# Designing a minibinder against GTP cyclohydrolase 1 type 2 homolog

The target is the GTP cyclohydrolase 1 type 2 homolog from Lactobacillales.

Target sequence: MIISEMIAKTKALYKGGSYLGVTFDEKTTRDKVLYGQEWLNRPCTGIITTCWASVDVIKEAIHQGANLIITHEAIFWNHGDHREWLIDNQTYQAKKELLDKHQIVIWRNHDYVHSGMRQTDGSYVDGILHGFVKEMGWENAISDLTKYPIVFRFSEPKTLNQLTREMVEKLGIEGLRYVGKPDEPIKTLAIGLHALGNDNNLITLLNQEGIDALLLMEMVEFTVLEFVHDCLSVGRQKAIISPGHFSLEDPGMKHMVAYLKENLDFEGSIQHVPSGRMVSYQVVEDGK

Starting binder: SIDWLRVFGIQEVAIDLAQTGMEIAANGIGEEDFEAALQRFASLIEKNDPEEAERIVSEARRILRKDRSDAAQAGQALLQQGSDLIDQVLRDAQ

A model of the two together, with the target as the first chain:
Amino acid sequence: MIISEMIAKTKALYKGGSYLGVTFDEKTTRDKVLYGQEWLNRPCTGIITTCWASVDVIKEAIHQGANLIITHEAIFWNHGDHREWLIDNQTYQAKKELLDKHQIVIWRNHDYVHSGMRQTDGSYVDGILHGFVKEMGWENAISDLTKYPIVFRFSEPKTLNQLTREMVEKLGIEGLRYVGKPDEPIKTLAIGLHALGNDNNLITLLNQEGIDALLLMEMVEFTVLEFVHDCLSVGRQKAIISPGHFSLEDPGMKHMVAYLKENLDFEGSIQHVPSGRMVSYQVVEDGK
Amino acid sequence: SIDWLRVFGIQEVAIDLAQTGMEIAANGIGEEDFEAALQRFASLIEKNDPEEAERIVSEARRILRKDRSDAAQAGQALLQQGSDLIDQVLRDAQ
Repeated sequence: MIISEMIAKTKALYKGGSYLGVTFDEKTTRDKVLYGQEWLNRPCTGIITTCWASVDVIKEAIHQGANLIITHEAIFWNHGDHREWLIDNQTYQAKKELLDKHQIVIWRNHDYVHSGMRQTDGSYVDGILHGFVKEMGWENAISDLTKYPIVFRFSEPKTLNQLTREMVEKLGIEGLRYVGKPDEPIKTLAIGLHALGNDNNLITLLNQEGIDALLLMEMVEFTVLEFVHDCLSVGRQKAIISPGHFSLEDPGMKHMVAYLKENLDFEGSIQHVPSGRMVSYQVVEDGK
Repeated sequence: SIDWLRVFGIQEVAIDLAQTGMEIAANGIGEEDFEAALQRFASLIEKNDPEEAERIVSEARRILRKDRSDAAQAGQALLQQGSDLIDQVLRDAQ
């Protein structure tokens, strides 16, 4: 099967049409071939899925002999992957040389995976959310997706320390950022998704008596973090947890492998290469 | 209802507008991505107010034609409108 056919069949596995209220079609989608248009007619030798196609992911694709990388995010450090301004950038040239030498195609799967992954009952679910839920083993904790807010309700409360440790271990990251007391019980973790820097809605959500913590992709100090610090200072137990944007999305690309293996008639290798670990943490041991 | 899912869609598109606006202002590139994000943002508003959706698109285009260095300010203004729209969507869902 040639790479262009593989991409078309992969698109057909998803609902399409819209994600999160945003409509798209083949013309307007961000899910374009980001690199290697001239190699679309080559036989596909293997598929790598990843959150973003870093140089390290490309090197692993080369090592495995895979010539198709499916990336969730942009690959040249800007929205739209524009390269005209990067012509003299040494890192761009090095990344380009690896792709050219090994004739690797990179296709973005962002809009399609969010639009809906087909379930056995014929319903559709956001494929990035599905992968995160499955990686955490929280299938029995997630709320009704047709109602606001989407929460995880644990059968038994977890301390913030237990919850954040579980996330670090299961997501395979070095650490994460949080605000809250380590011993506070978390029964209900709400998905806030993004903080914008104008976040009255997130403050209102976290303020509700039945919501213990907020899961965010961003940590915004002057809105949501300030609110939690003041909650703690007046004796309210609230928390914010952010493993990072790519750390939260990488599981969706990991669990895409099984979805593709089950639904694509492809005998070659399909593998996930992790790329969600974007930061390192410096921790200083207490003096005593 | 599926209508409340627009909260997450508005978050995504508002961030895209702010970031692509900064890319235009800094590097003079990405106008097509900003325009695409603007159309997506307008479609999220159109369900509530189609006249406002048209006004937002026209104003953003006017700014880009005048001076691309203003694209970052246009993106930030649209991010603020996104926050206000989220509040409205959530009030209407009550």

Every complex described here is a computed model, so each binding outcome is a prediction rather than a measurement.

## Helix 4 and the contacts of helices 1 and 2

The starting binder serves as the reference until a variant surpasses it. V13L/N27Q/L79I is predicted to impair binding severely. In the reference, binder L79 in helix 4 rests against target L196, while in helix 1, V13 grazes target V22 and N27 has no stable partner. The variant cannot be placed reliably on the target, so its contacts offer no explanation.

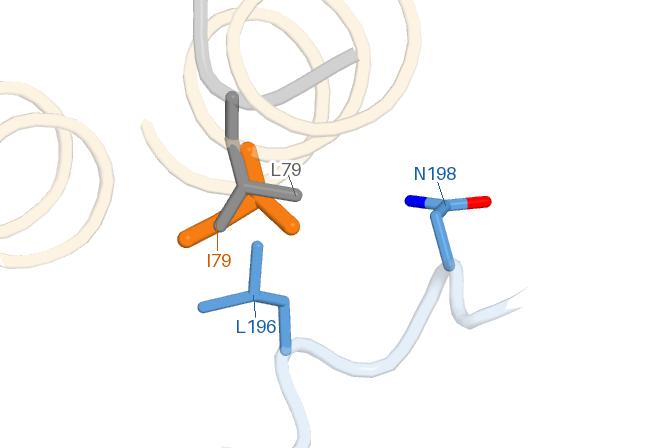
Binder mutation L79I, with the old side chain in gray, the new one in orange, and target L196 and N198 in blue. In every panel, a dashed line is a polar contact in that particular model; the text goes by what most predictions agree on, which may be fewer bonds.

Q39E/D87N is less likely to bind, by the model. Binder Q39 in helix 2 starts without a lasting contact, and D87 in helix 4 only brushes target N200 and N201. Both mutations alter charge, but the resulting complex is too uncertain to interpret.

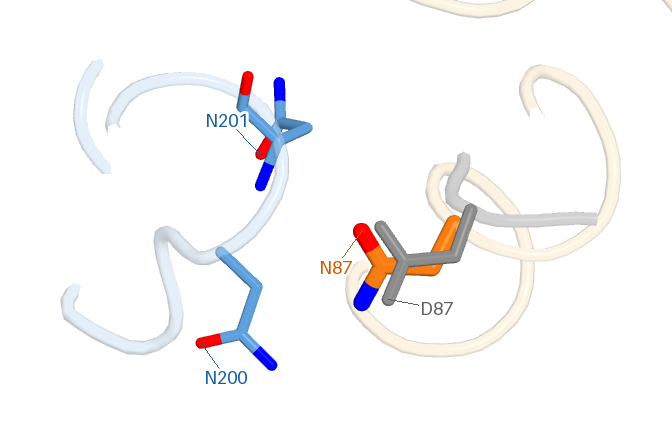
Binder mutation D87N with target N200 and N201.

Q11K/G30T/R40D is predicted to impair binding. Binder Q11 in helix 1 hydrogen-bonds to the backbone of target G192 and H194. Lysine keeps only the H194 bond, reaching instead to target D199 and N201, and the binder shifts position. Loop mutation G30T loses a faint contact with target H82, and R40D in helix 2 removes a positive charge near target R30. Better charge pairing apparently does not offset the disturbed fit.

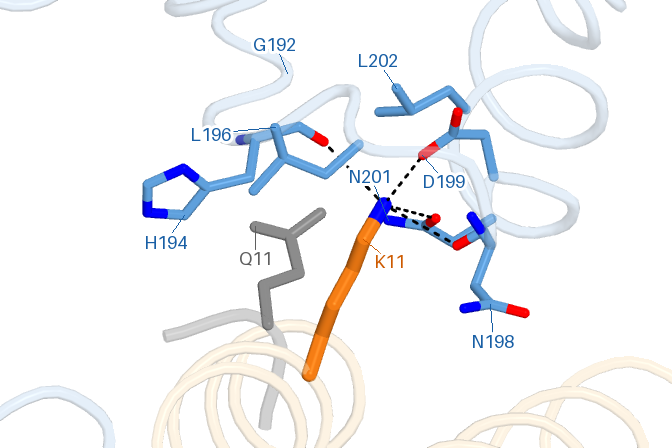
Binder mutation Q11K with target residues including G192, H194, D199 and N201.

With R40G/L44K/I86A, the model makes binding far less likely. Binder R40 and L44 originally cover target V22, and binder I86 lies against target N201. No dependable arrangement emerges for the variant, although lost nonpolar surface and a glycine within a helix are plausible costs.

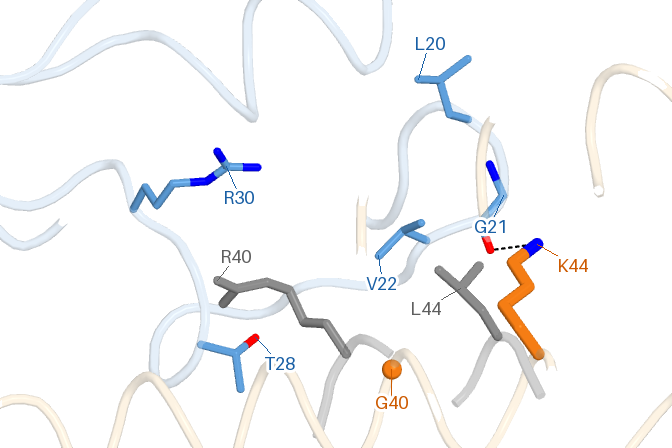
Binder mutations L44K and R40G with target L20, G21, V22, T28 and R30.

## Helix 1 and the loop beyond it

L5K/N27Q/I29E is predicted to improve binding and becomes the reference. Binder L5 hardly reaches target L20, whereas K5 lies against both L20 and Y148. The longer Q27 gains contact with target H82 and W85, and in the following loop, E29 keeps target H82 while exchanging W85 for E84. Binder W4 also resettles, leaving target T146 and gaining P149, N201 and T204. Broader contact at both ends of the helix may explain the gain, but no single mutation can be credited.

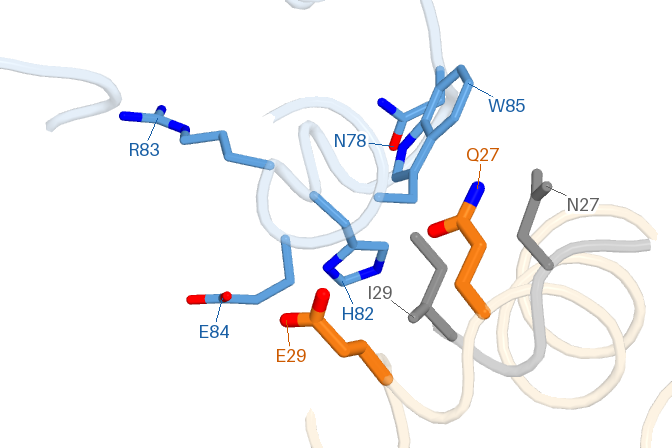
Binder mutations I29E and N27Q with target residues including H82, E84 and W85.

D3N/V13L/D16E is less likely to bind than this new reference, by the model. Binder position 3 stays out of contact, and L13 meets target V22 as valine does. Binder D16 forms a salt bridge with target R30 and a hydrogen bond with target H79, but E16 merely leans on R30. Its extra methylene may misplace the carboxylate.

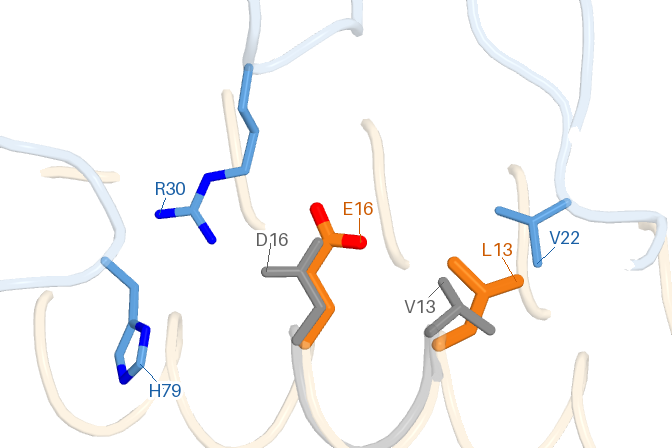
Binder mutations D16E and V13L with target V22, R30 and H79.

Q19Y/R40D/L90N is predicted to impair binding greatly. Binder Y19 still touches target H79 but lacks glutamine's hydrogen bond. In the reference, binder R40 spans target V22, T28 and R30 and bonds to the T28 backbone, whereas aspartate retains only V22. In helix 4, L90N gives up most of the packing against target N200, N201 and T204. At position 40, reach may matter more than avoiding a like charge.

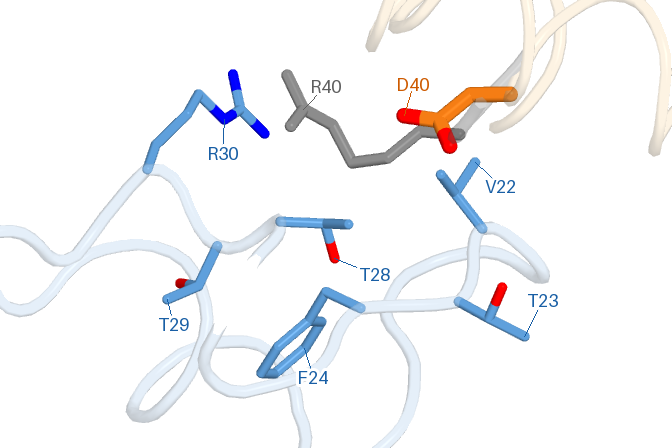
Binder mutation R40D with target residues including V22, T28 and R30.

By the model, V13L/L79I makes binding less likely. Binder L13 keeps target V22, and I79 adds only a glancing contact with target N198. Elsewhere, binder D16 loses its salt bridge to target R30 without being mutated, suggesting that extra bulk one helical turn away may disturb it.

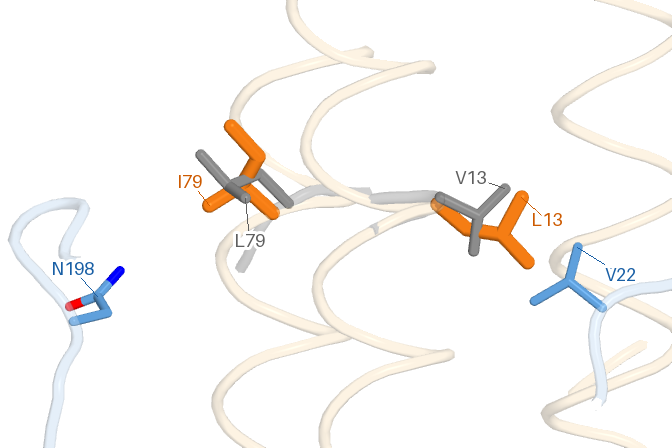
Binder mutations V13L and L79I with target V22 and N198.

K5F/E23L is predicted to impair binding sharply. Binder F5 keeps lysine's partners and adds target G21. Farther along helix 1, E23 accepts hydrogen bonds from the backbone of target H79 and G80, which leucine cannot do. Losing these bonds is the likelier cause, though the mutations are not tested apart.

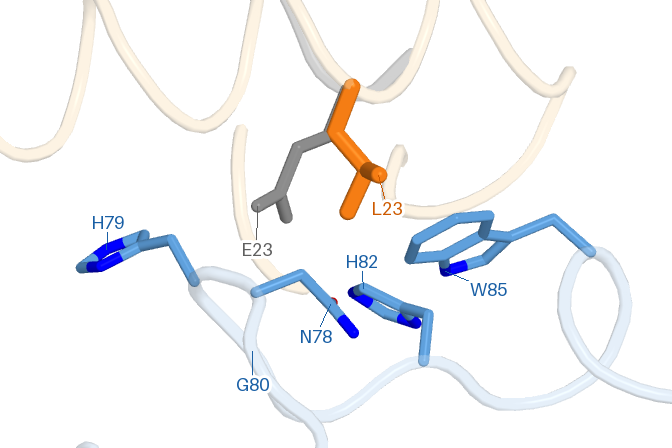
Binder mutation E23L with target N78, H79, G80, H82 and W85.

## Around target N200 and R30

D67Y/D87N is more likely to bind, by the model, and both mutations are carried into the reference. Binder position 67 in helix 3 has no stable target contact before or after. Binder N87 keeps aspartate's hydrogen bond to target N200 and also packs against it, while binder S43 gains a bond to target T23. Some other helix 4 contacts are lost, so the explanation is incomplete. D87N fares worse alongside Q39E in the starting binder, so the accompanying sequence matters.

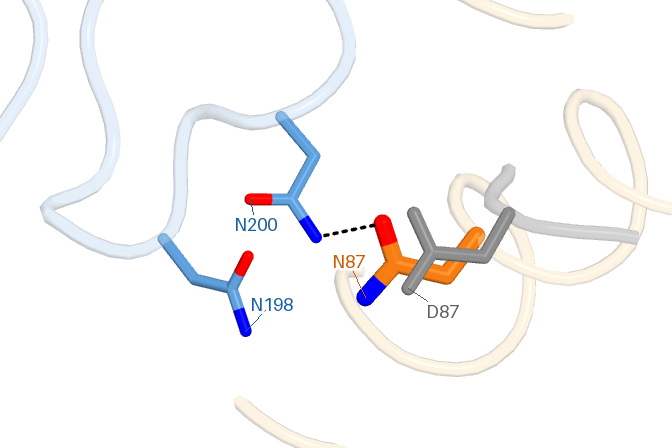
Binder mutation D87N with target N198 and N200.

V13L/D16E/Q39E is predicted to impair binding. Binder L13 still meets target V22, and E16 preserves the salt bridge to target R30 but loses the bond to H79. Binder E39 stays against target T28 while bringing a negative charge near target D25, a possible added cost.

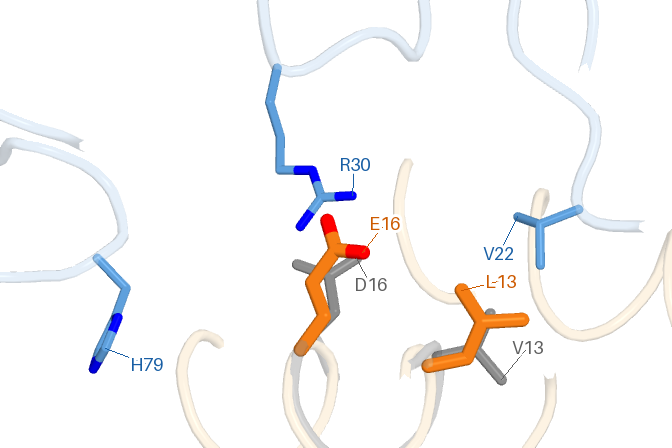
Target V22, R30 and H79 with binder mutations D16E and V13L.

V13L/D16E alone is also less likely to bind in the model, so the decline does not require Q39E. The contact with target V22 and the salt bridge persist, but the bond to target H79 again disappears, and binder R40 moves off target R30. Conserving charge and hydrophobicity seems insufficient when these side chains grow.

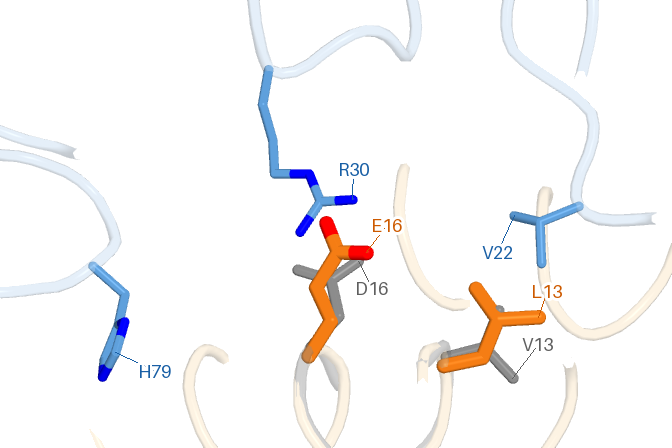
Binder mutations D16E and V13L shown beside target V22, R30 and H79.

## The aromatic patch and the surrounding polar contacts

W4Y/E12W/Q39H is predicted to leave binding about unchanged, and the reference stays. Binder Y4 gives up tryptophan's packing on target N201 and T204 but hydrogen-bonds to target Q208 and the L205 backbone. E12W trades a hydrogen bond to target Y19 and a salt bridge to target R30 for wider packing, while binder H39 keeps target T28. Gains and losses may cancel.

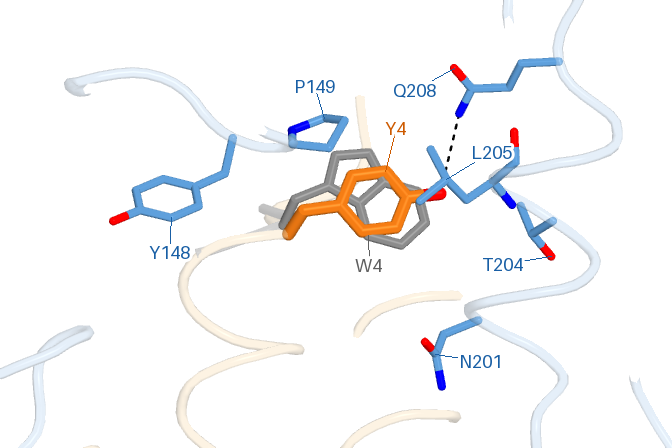
Binder mutation W4Y with target residues including Y148, P149, L205 and Q208.

F8I/D16L/R40T is far less likely to bind, by the model. The ring of binder F8 in helix 1 sits among target L20, Y148, P149, G192 and L193, and isoleucine misses P149 and G192. Binder L16 cannot make aspartate's polar interactions, and T40 bonds to the backbone of target T23 but leaves T28 and R30. All three mutations could contribute.

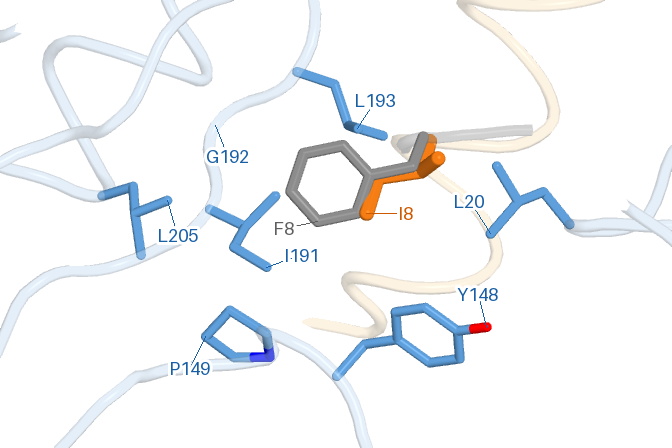
Binder mutation F8I with target residues including L20, Y148, P149, G192 and L193.

F8S/D33L/N87S is predicted to impair binding substantially. Of the ring's partners, binder S8 retains only target L20, probably leaving a hydrophobic patch poorly filled. D33L in helix 2 replaces a hydrogen bond to target H82 with packing on G80, and binder S87 scarcely reaches target N200.

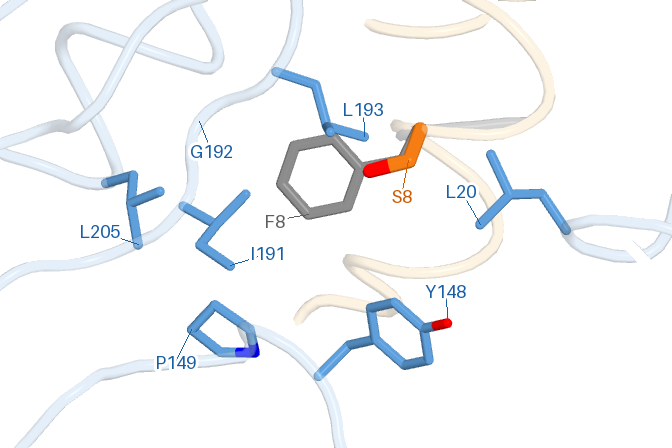
Binder mutation F8S with target residues including L20, Y148 and L193.

For Q11Y/D16W/Q19N, modeled binding is much less likely. Binder Y11 bonds to target D199 and the L196 backbone in place of the G192 and H194 backbone. Binder W16 lies against target R30 and H79 without aspartate's salt bridge or hydrogen bond, although binder N19 gains a bond to H79. The large rings seem poor substitutes for compact polar groups here.

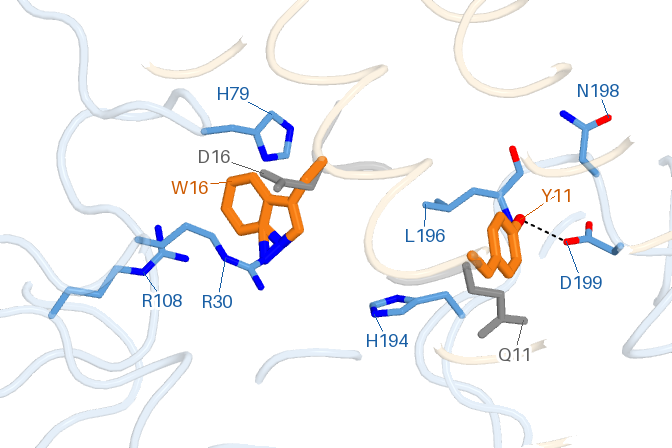
Binder mutations Q11Y and D16W with target residues including R30, H79, H194, L196 and D199.

Q27L/R40I/N87H is predicted to impair binding severely. Binder L27 keeps target W85 and adds H82, but I40 holds only target V22, and H87 loses the bond to target N200. Binder S43 also loses its bonds to target T23. The loss of these polar links probably outweighs the added packing.

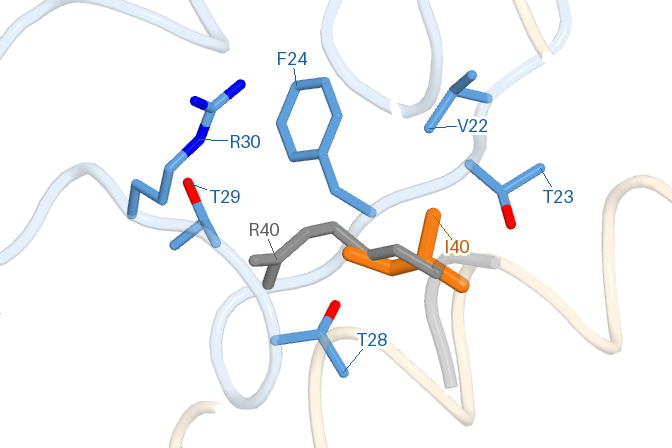
Binder mutation R40I with target residues including V22, T23, T28 and R30.

## The whole interface

The best design carries L5K/N27Q/I29E/D67Y/D87N. Its interface is modeled with confidence, and it is predicted to be far more likely to bind than the starting binder.

Final binder: SIDWKRVFGIQEVAIDLAQTGMEIAAQGEGEEDFEAALQRFASLIEKNDPEEAERIVSEARRILRKYRSDAAQAGQALLQQGSDLINQVLRDAQ

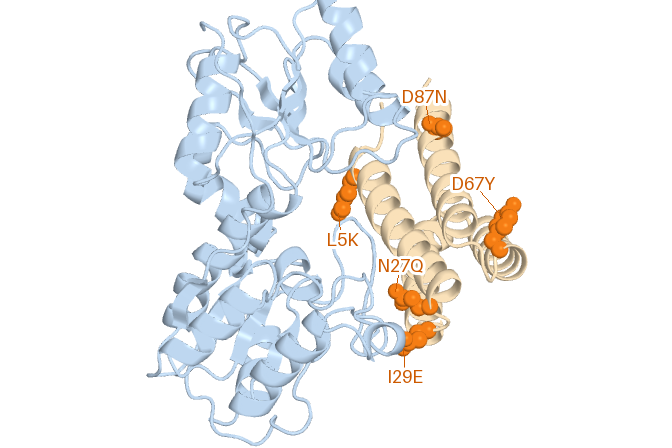
The final complex, with the target in pale blue, the binder in pale orange and the side chains that differ from the start as orange spheres.

Because mutations come in groups, preferences at single positions are inferences. The predictions favor aromatic residues early in helix 1: binder F8 against target L20, Y148 and L193, and binder W4, or perhaps tyrosine, against target Y148, P149 and L205. The same helix supplies closely fitted polar groups: Q11 for the backbone of target G192 and H194, D16 for target R30 and H79, and E23 for the backbone of target H79 and G80. Binder position 12 appears more tolerant.

In helix 2, the models favor the long R40 across target V22 and T28, despite the nearby positive charge. Around the edges they favor binder K5, Q27 and E29 as a set, and N87 at target N200 together with Y67, whose role is unexplained.

The predictions argue against shrinking binder F8, shortening R40, enlarging V13 and D16, or replacing Q11 with a longer side chain. They also disfavor exchanging the hydrogen-bonding groups at binder positions 16, 23 and 40 for hydrophobic ones.